# Side-chain preferences at a minibinder interface with a DIX domain-containing protein

The target, a chordate DIX domain-containing protein, is represented by this sequence: MITELPHSQSSPTVSSACTKVLYFTDRSLTPFMVNIPKRLGEVTLKDFKAAIDREGNHRYHFKALDPEFGTVKEEVFHDDDAIPGWEGKIVAWVEEDHGEN

The starting design is a 72-residue minibinder: MSEHERRIRYALTMLRDFEREGNLRRAYAEMLHIRRVLERWMNDPSFSASEKALAARVYRRADRLIREAEAQ

Structure prediction before any mutation:
Amino acid sequence: MITELPHSQSSPTVSSACTKVLYFTDRSLTPFMVNIPKRLGEVTLKDFKAAIDREGNHRYHFKALDPEFGTVKEEVFHDDDAIPGWEGKIVAWVEEDHGEN
Amino acid sequence: MSEHERRIRYALTMLRDFEREGNLRRAYAEMLHIRRVLERWMNDPSFSASEKALAARVYRRADRLIREAEAQ
Repeated sequence: MITELPHSQSSPTVSSACTKVLYFTDRSLTPFMVNIPKRLGEVTLKDFKAAIDREGNHRYHFKALDPEFGTVKEEVFHDDDAIPGWEGKIVAWVEEDHGEN
Repeated sequence: MSEHERRIRYALTMLRDFEREGNLRRAYAEMLHIRRVLERWMNDPSFSASEKALAARVYRRADRLIREAEAQ
């Protein structure tokens, strides 16, 4: 009996403590897949950026359900913002940002 | 068939599938992505003139479907 109630017990399978991420770049219709060891809803843009580890400036859009329209791309800007999920996973578009200055 | 043409035709297949399913609003995010990738291919110097022309035709189809979804 101790405060180890959330044991570091691990399942060898992909569990609900992991979020599957599918992301597309500007150059391909075929996605990359990664897992982020956080529950959907707890994954932030900072977590997403660390997981894909891509150089340069990007814009990040995420598939989201809009109750009136259908599916939309939701842009997320701030590192601390939570990423919207879609059908139990994150579906993302990572676009190169070629700002001028 | 070149690899570039194969990719462009795969995009066309995806768009035709979305049309057949009759659920353009559900595919809206995918169609936006397809249009953006085709735009990049149209401006990519490694694509031949014929490949760019094919990409442009598929781009216009994606654009039309996107507008249809938006007009709902």

The site combines target strand residues, including Phe24, Lys63, Lys73 and Trp93, with loops bearing Asp26, Leu29 and Phe69. Binder helix 2 supplies most of the starting contacts, joined by helix 1 and the connecting loop. All structures and binding effects here are predicted by computation, not measured. Each mutant is compared with the template, the best design up to that point, and its edits carry forward only if it ranks better.

## Helix 2 and the preceding loop

The first mutant, p.Glu30Gln in helix 2, ranks far worse than the starting design. Binder Glu30 forms a salt bridge with target Lys63, and with glutamine in its place the binder cannot be positioned reliably. Since glutamine is similar in size but neutral, the missing charge is the likely cause.

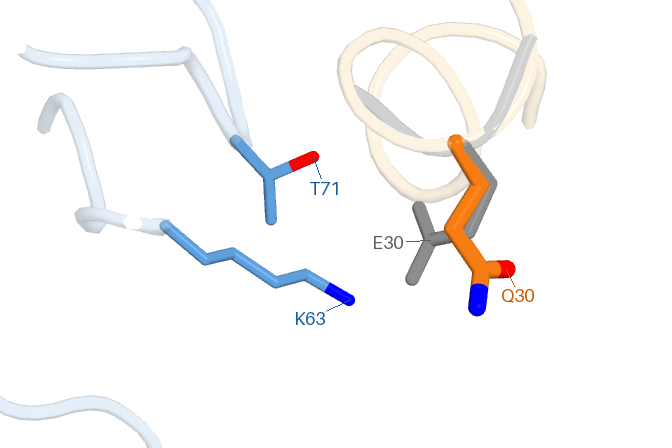
The p.Glu30Gln mutant is laid onto the template's pose, with the old side chain gray, the new one orange, and target Lys63 and Thr71 blue. Each close-up shows one of several predicted models, with close polar atoms joined by dashes; the discussion ignores those that don't recur across predictions.

Combining p.Arg25Phe in the loop with p.Val37Thr in helix 2 ranks far worse. In the template, Arg25 hydrogen-bonds to the backbone of target Glu68 and Phe69, while Val37 rests against target Leu29. Phenylalanine's side chain cannot donate those bonds, and threonine brings a hydroxyl to a nonpolar contact. No dependable complex emerges, and either edit could be responsible.

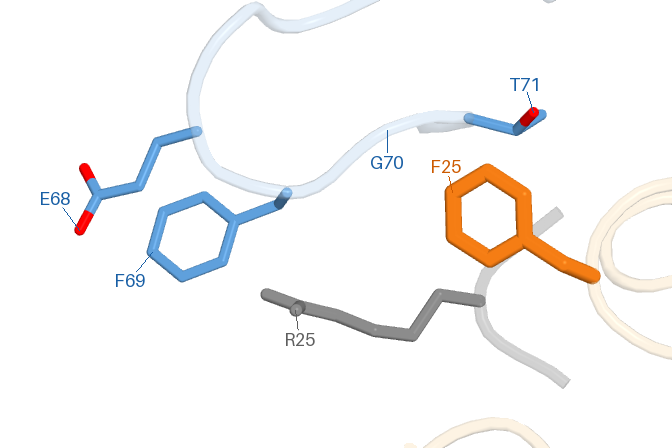
The p.Arg25Phe edit is shown with target Glu68, Phe69, Gly70 and Thr71.

The helix 2 charge reversal p.Arg36Glu ranks better and becomes the template. Binder Arg36 pairs with target Asp26 and Glu95, whereas Glu36 forms a salt bridge with target Lys73, plausibly offsetting repulsion from Glu95. Other rearrangements may contribute: binder Met14 gains contact with target Leu29 as binder Val37 loses it, and binder His33 releases target Phe24 and Ser28.

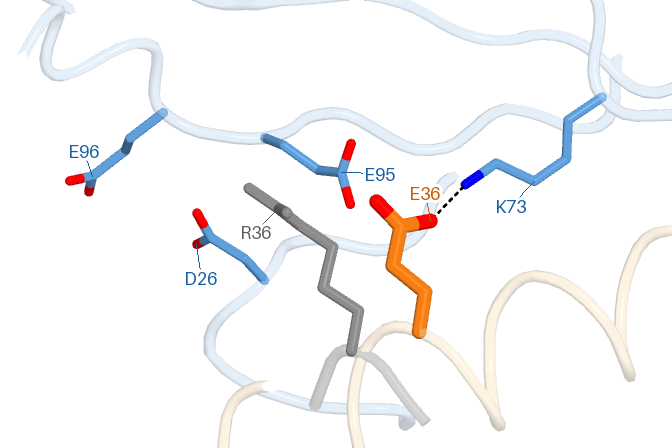
The p.Arg36Glu edit appears beside target Asp26, Lys73, Glu95 and Glu96.

With p.Ala27Pro, early in helix 2, the design ranks far worse. Binder Ala27 only grazes target Thr71, yet the mutant's placement becomes uncertain. The contacts do not explain this, though proline's constrained backbone may be poorly accommodated in this template.

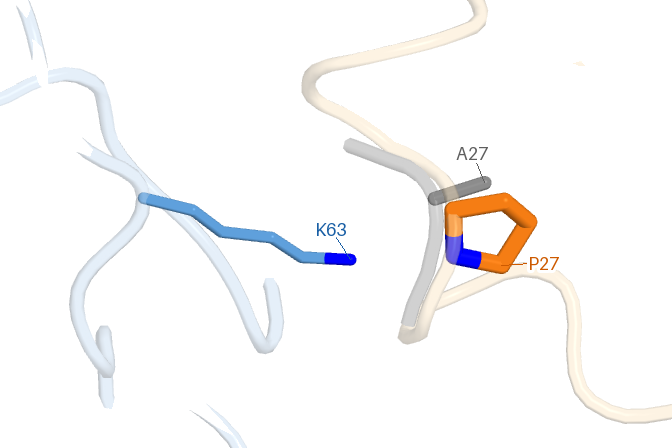
The p.Ala27Pro edit is drawn with target Lys63.

The mutant p.Ala29Leu, also in helix 2, ranks far better and is carried forward. Binder Ala29 lies against target Lys63, Thr71 and Val72; leucine contacts Thr71, Val72, Lys73 and Trp93. The larger side chain probably buries more nonpolar surface against the tryptophan ring and lysine's hydrocarbon stem. The pose also shifts, bringing binder Ile8 and Ala11 onto target Leu29 in place of binder Tyr10 and Met14.

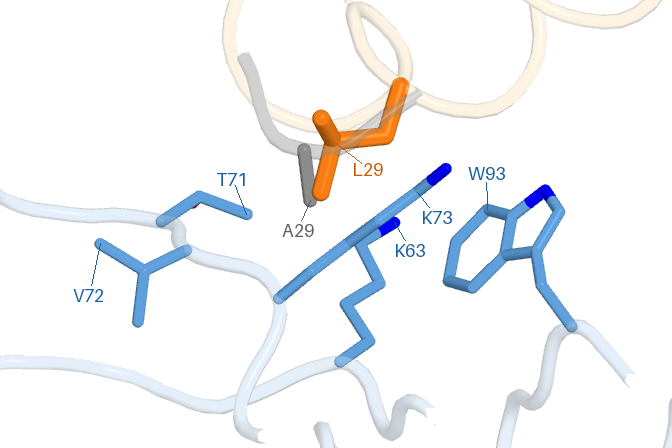
The p.Ala29Leu edit is shown among target Lys63, Thr71, Val72, Lys73 and Trp93.

## The helices and the target's Leu29 loop

Together, p.Tyr10Asn in helix 1 and p.Arg40Asn in helix 2 rank far worse. Template Tyr10 leans on target Thr30, and template Arg40 hydrogen-bonds to the backbone of target Asp26. The mutant adopts a different pose, in which its Asn10 meets target Val72 and Glu74 and its Asn40 has no lasting partner. Asparagine may be too short for either original role, but the effects cannot be separated.

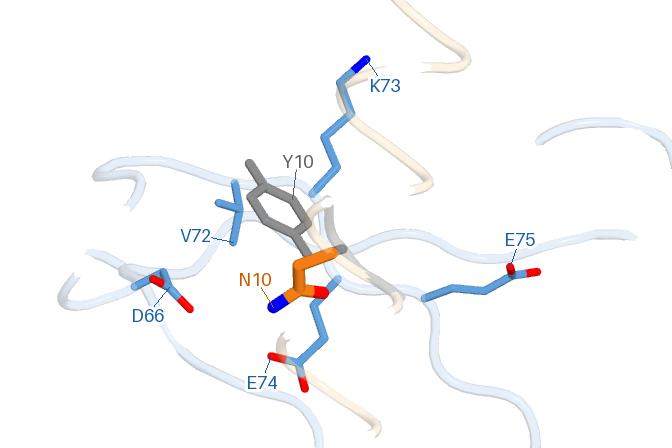
The p.Tyr10Asn edit is shown with the old binder laid onto the new pose, near target Asp66, Val72, Lys73, Glu74 and Glu75.

In helix 3, p.Ala69Gly ranks worse. Neither residue makes persistent contact with the target, so the interface offers no explanation. Glycine's flexibility may destabilize the binder's own helix.

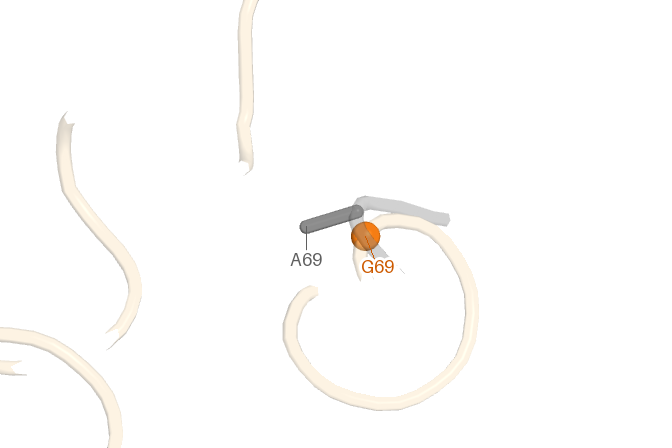
The p.Ala69Gly edit has no target residue close enough to be drawn.

Introducing p.Leu38His into helix 2 gives a mutant that ranks far worse. Binder Leu38 is among the hydrophobic residues surrounding target Leu29, and histidine leaves the binding mode unresolved. A flat, polar ring is probably a poor partner for that aliphatic side chain.

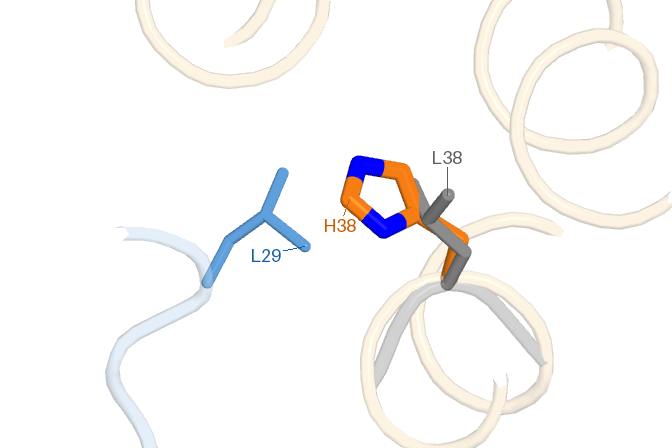
The p.Leu38His mutant is laid onto the template's pose beside target Leu29.

The neighboring edit p.Val37Ile ranks far worse. Binder Val37 touches target Ser28 and Leu29 in this template, but isoleucine retains only Ser28. Binder Ile8 also loses target Leu29, while binder Met14 moves onto it from target Thr30 and Pro31. The added carbon appears enough to disturb a close fit around this loop.

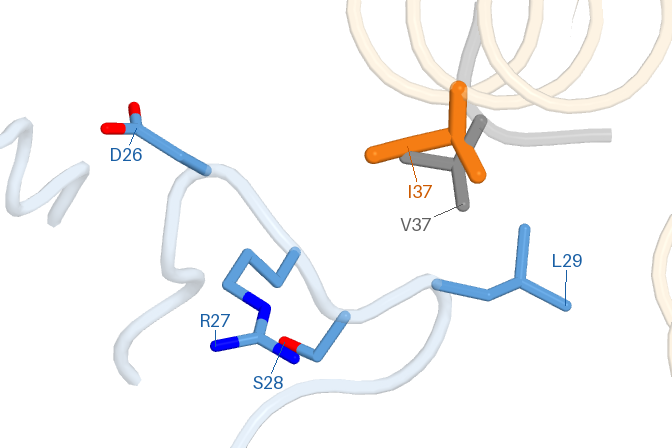
The p.Val37Ile edit is shown with target Asp26, Arg27, Ser28 and Leu29.

## The strand surface and its adjoining loop

The helix 2 pair p.Glu30Asp and p.Trp41Met ranks far worse, yielding no trustworthy arrangement of the chains. Template Glu30 lies against target Phe24 while bridging to Lys63, and template Trp41 covers target Leu29. Aspartate keeps the charge with less reach, and methionine lacks the broad aromatic face. Either shortfall could account for the result.

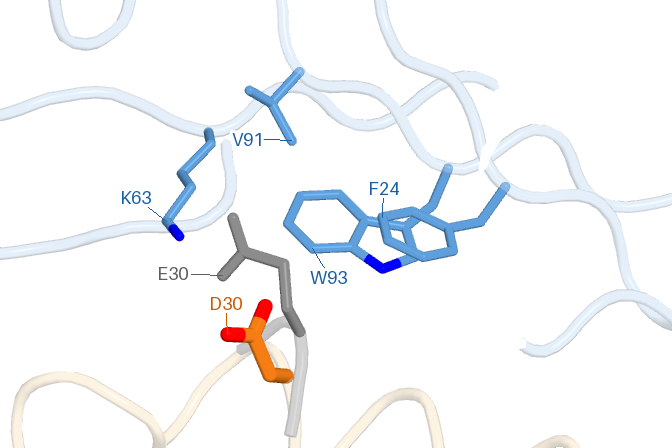
The p.Glu30Asp edit appears with target Phe24, Lys63, Val91 and Trp93.

A mutant carrying p.Arg7Lys in helix 1 and p.Arg40Ala in helix 2 ranks far worse. Binder position 7 only skims target Leu29 and Thr30 with either residue, whereas Ala40 loses the hydrogen bond to the backbone of target Asp26. This makes the loss of Arg40 the likelier cause, consistent with the earlier asparagine pair, although neither mutant isolates it.

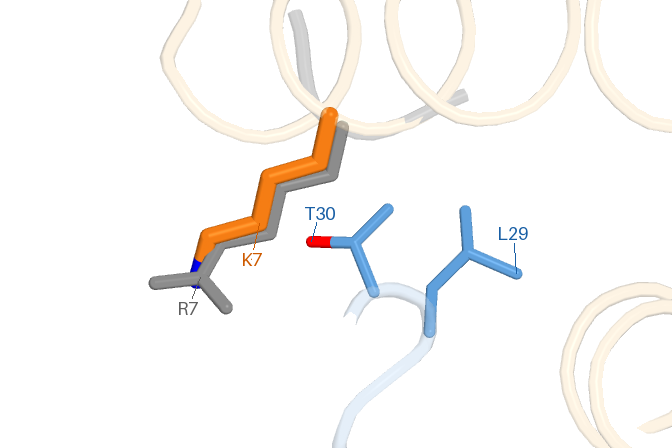
The p.Arg7Lys edit is drawn beside target Leu29 and Thr30.

Midway along helix 2, p.His33Ser ranks far worse. In the current template, His33 sits against target Phe24 and Trp93 and hydrogen-bonds to the backbone of target Ser28. Serine is presumably too small to link the aromatic surface to the loop in this way, and the mutant has no well-defined position on the target.

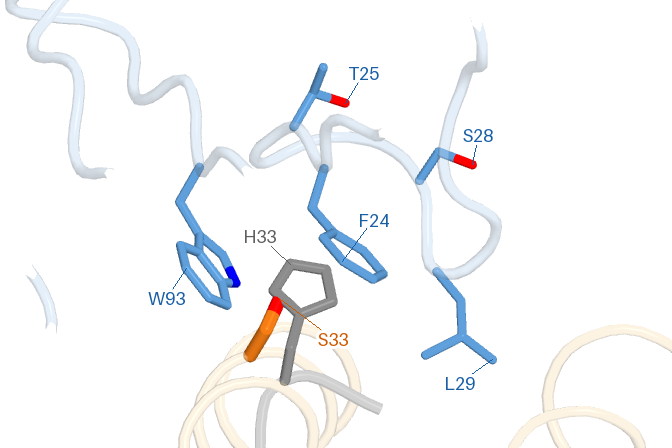
The p.His33Ser edit is shown with target Phe24, Thr25, Ser28, Leu29 and Trp93.

One residue along, p.Ile34Leu ranks far worse. Binder Ile34 presses against target Leu29, and the leucine mutant cannot be placed with confidence. Because these residues are isomers of similar hydrophobicity, the position of the branch seems to matter.

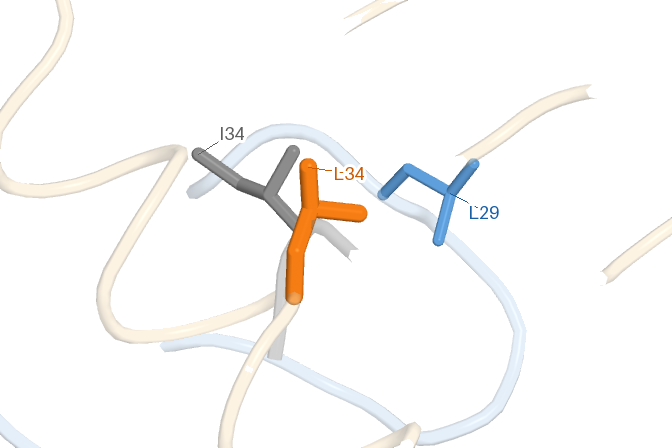
The p.Ile34Leu edit appears beside target Leu29.

The truncation p.Val37Ala ranks far worse and leaves the complex uncertain. Alanine probably underfills the space that binder Val37 occupies against target Ser28 and Leu29. Taken with the isoleucine mutant, this suggests a narrow size preference centered on valine.

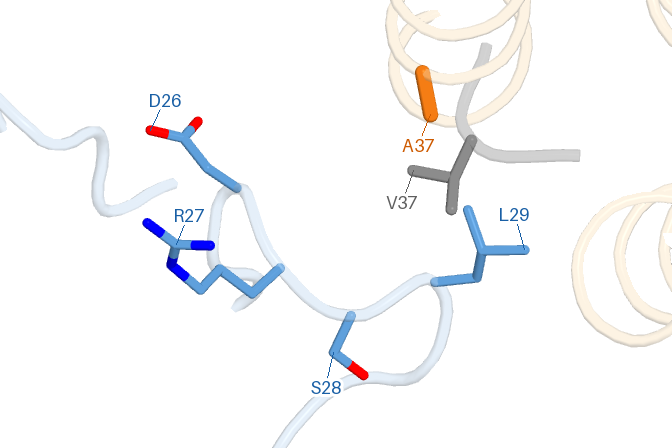
The p.Val37Ala edit is drawn with target Asp26, Arg27, Ser28 and Leu29.

## The amino-terminal end of helix 2

Pairing p.Arg26Leu with p.Val37Ile ranks far worse, and no reliable binding geometry is found. Template Arg26 touches target Trp86, forms a salt bridge with Glu87 and makes a backbone hydrogen bond to Lys63. Leucine cannot keep the salt bridge, but p.Val37Ile, beside target Ser28 and Leu29, already ranks far worse alone, so little can be inferred about binder position 26.

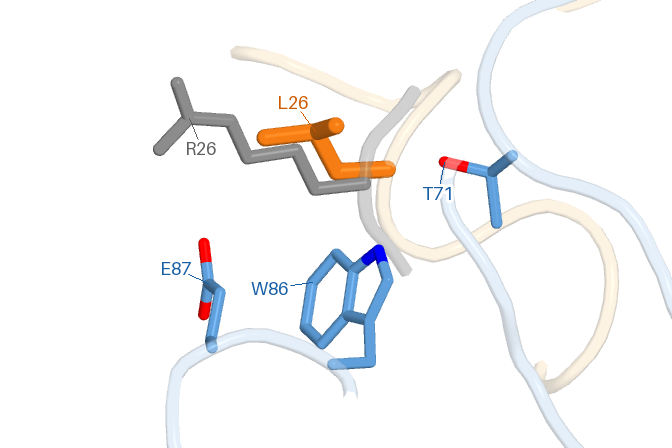
The p.Arg26Leu edit is shown with target Thr71, Trp86 and Glu87.

The adjacent edits p.Arg26Ala and p.Ala27Pro together rank better, and both enter the template. Binder Ala26 gives up target Trp86 and Glu87 but keeps the backbone hydrogen bond to Lys63, which binder position 27 merely brushes before and after. These contacts do not explain the gain. Proline is often accommodated in a helix's first turn, and the contrast with its earlier result may reflect the neighboring alanine or the pose shift accompanying p.Ala29Leu. Neither edit can be credited alone.

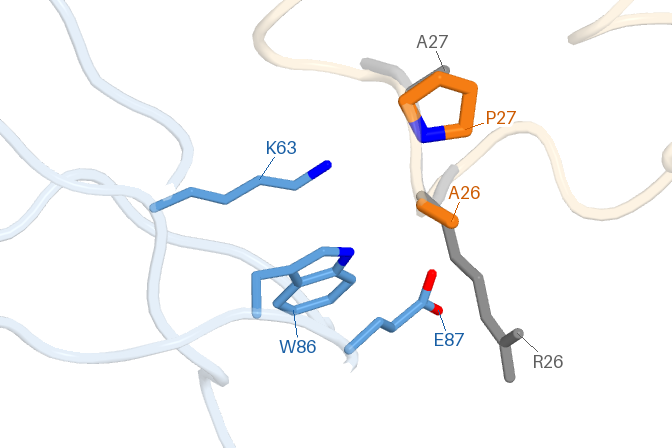
The p.Arg26Ala and p.Ala27Pro edits appear with target Lys63, Trp86 and Glu87.

In the preceding loop, p.Arg25Ile ranks far worse. Binder Arg25 now makes only glancing contact with target Glu68, Phe69 and Thr71, and isoleucine has no consistent partner. So small a loss hardly explains the outcome; a hydrophobic residue may simply suit this loop poorly.

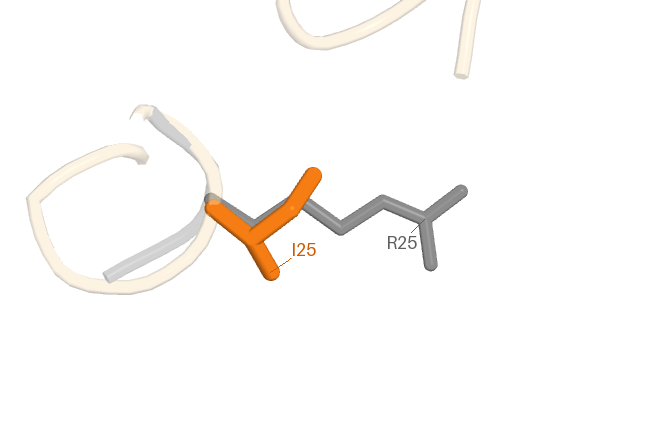
The p.Arg25Ile edit is shown with the old binder laid onto the new pose and no target residue near enough to draw.

## The interface as a whole

The best design carries p.Arg26Ala, p.Ala27Pro, p.Ala29Leu and p.Arg36Glu. It ranks far better than the start, and its interface is predicted with confidence.

Its sequence is: MSEHERRIRYALTMLRDFEREGNLRAPYLEMLHIREVLERWMNDPSFSASEKALAARVYRRADRLIREAEAQ

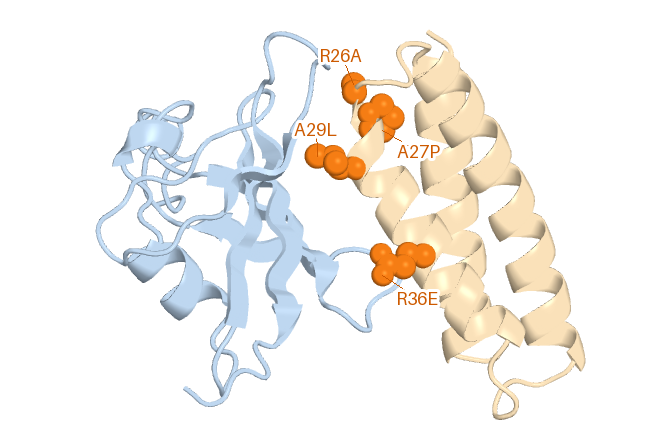
The final complex shows the target in pale blue and the binder in pale orange, with side chains that differ from the start as orange spheres.

The predictions favor a binder whose helix 2 spans the target's strands and adjoining loop. Over the strands, they favor leucine at binder position 29 against target Val72, Lys73 and Trp93, with glutamates at binder positions 30 and 36 on a surface bearing target Lys63 and Lys73. The Glu36 salt bridge, however, is not among the final contacts. Binder His33 supplies both a ring against target Phe24 and Trp93 and a hydrogen bond to the loop backbone.

Around target Leu29, the predictions favor a closely fitted hydrophobic pocket formed by binder Ile8, Ala11, Ile34, Val37, Leu38 and Trp41. Binder Arg25 is best retained, as is Arg40 on less direct evidence, while Pro27 is supported only alongside binder Ala26 and Leu29. The changes to avoid for predicted binding are neutralizing binder Glu30, shrinking His33, resizing Val37, moving the branch of Ile34, making Leu38 polar and replacing helical Ala69 with glycine.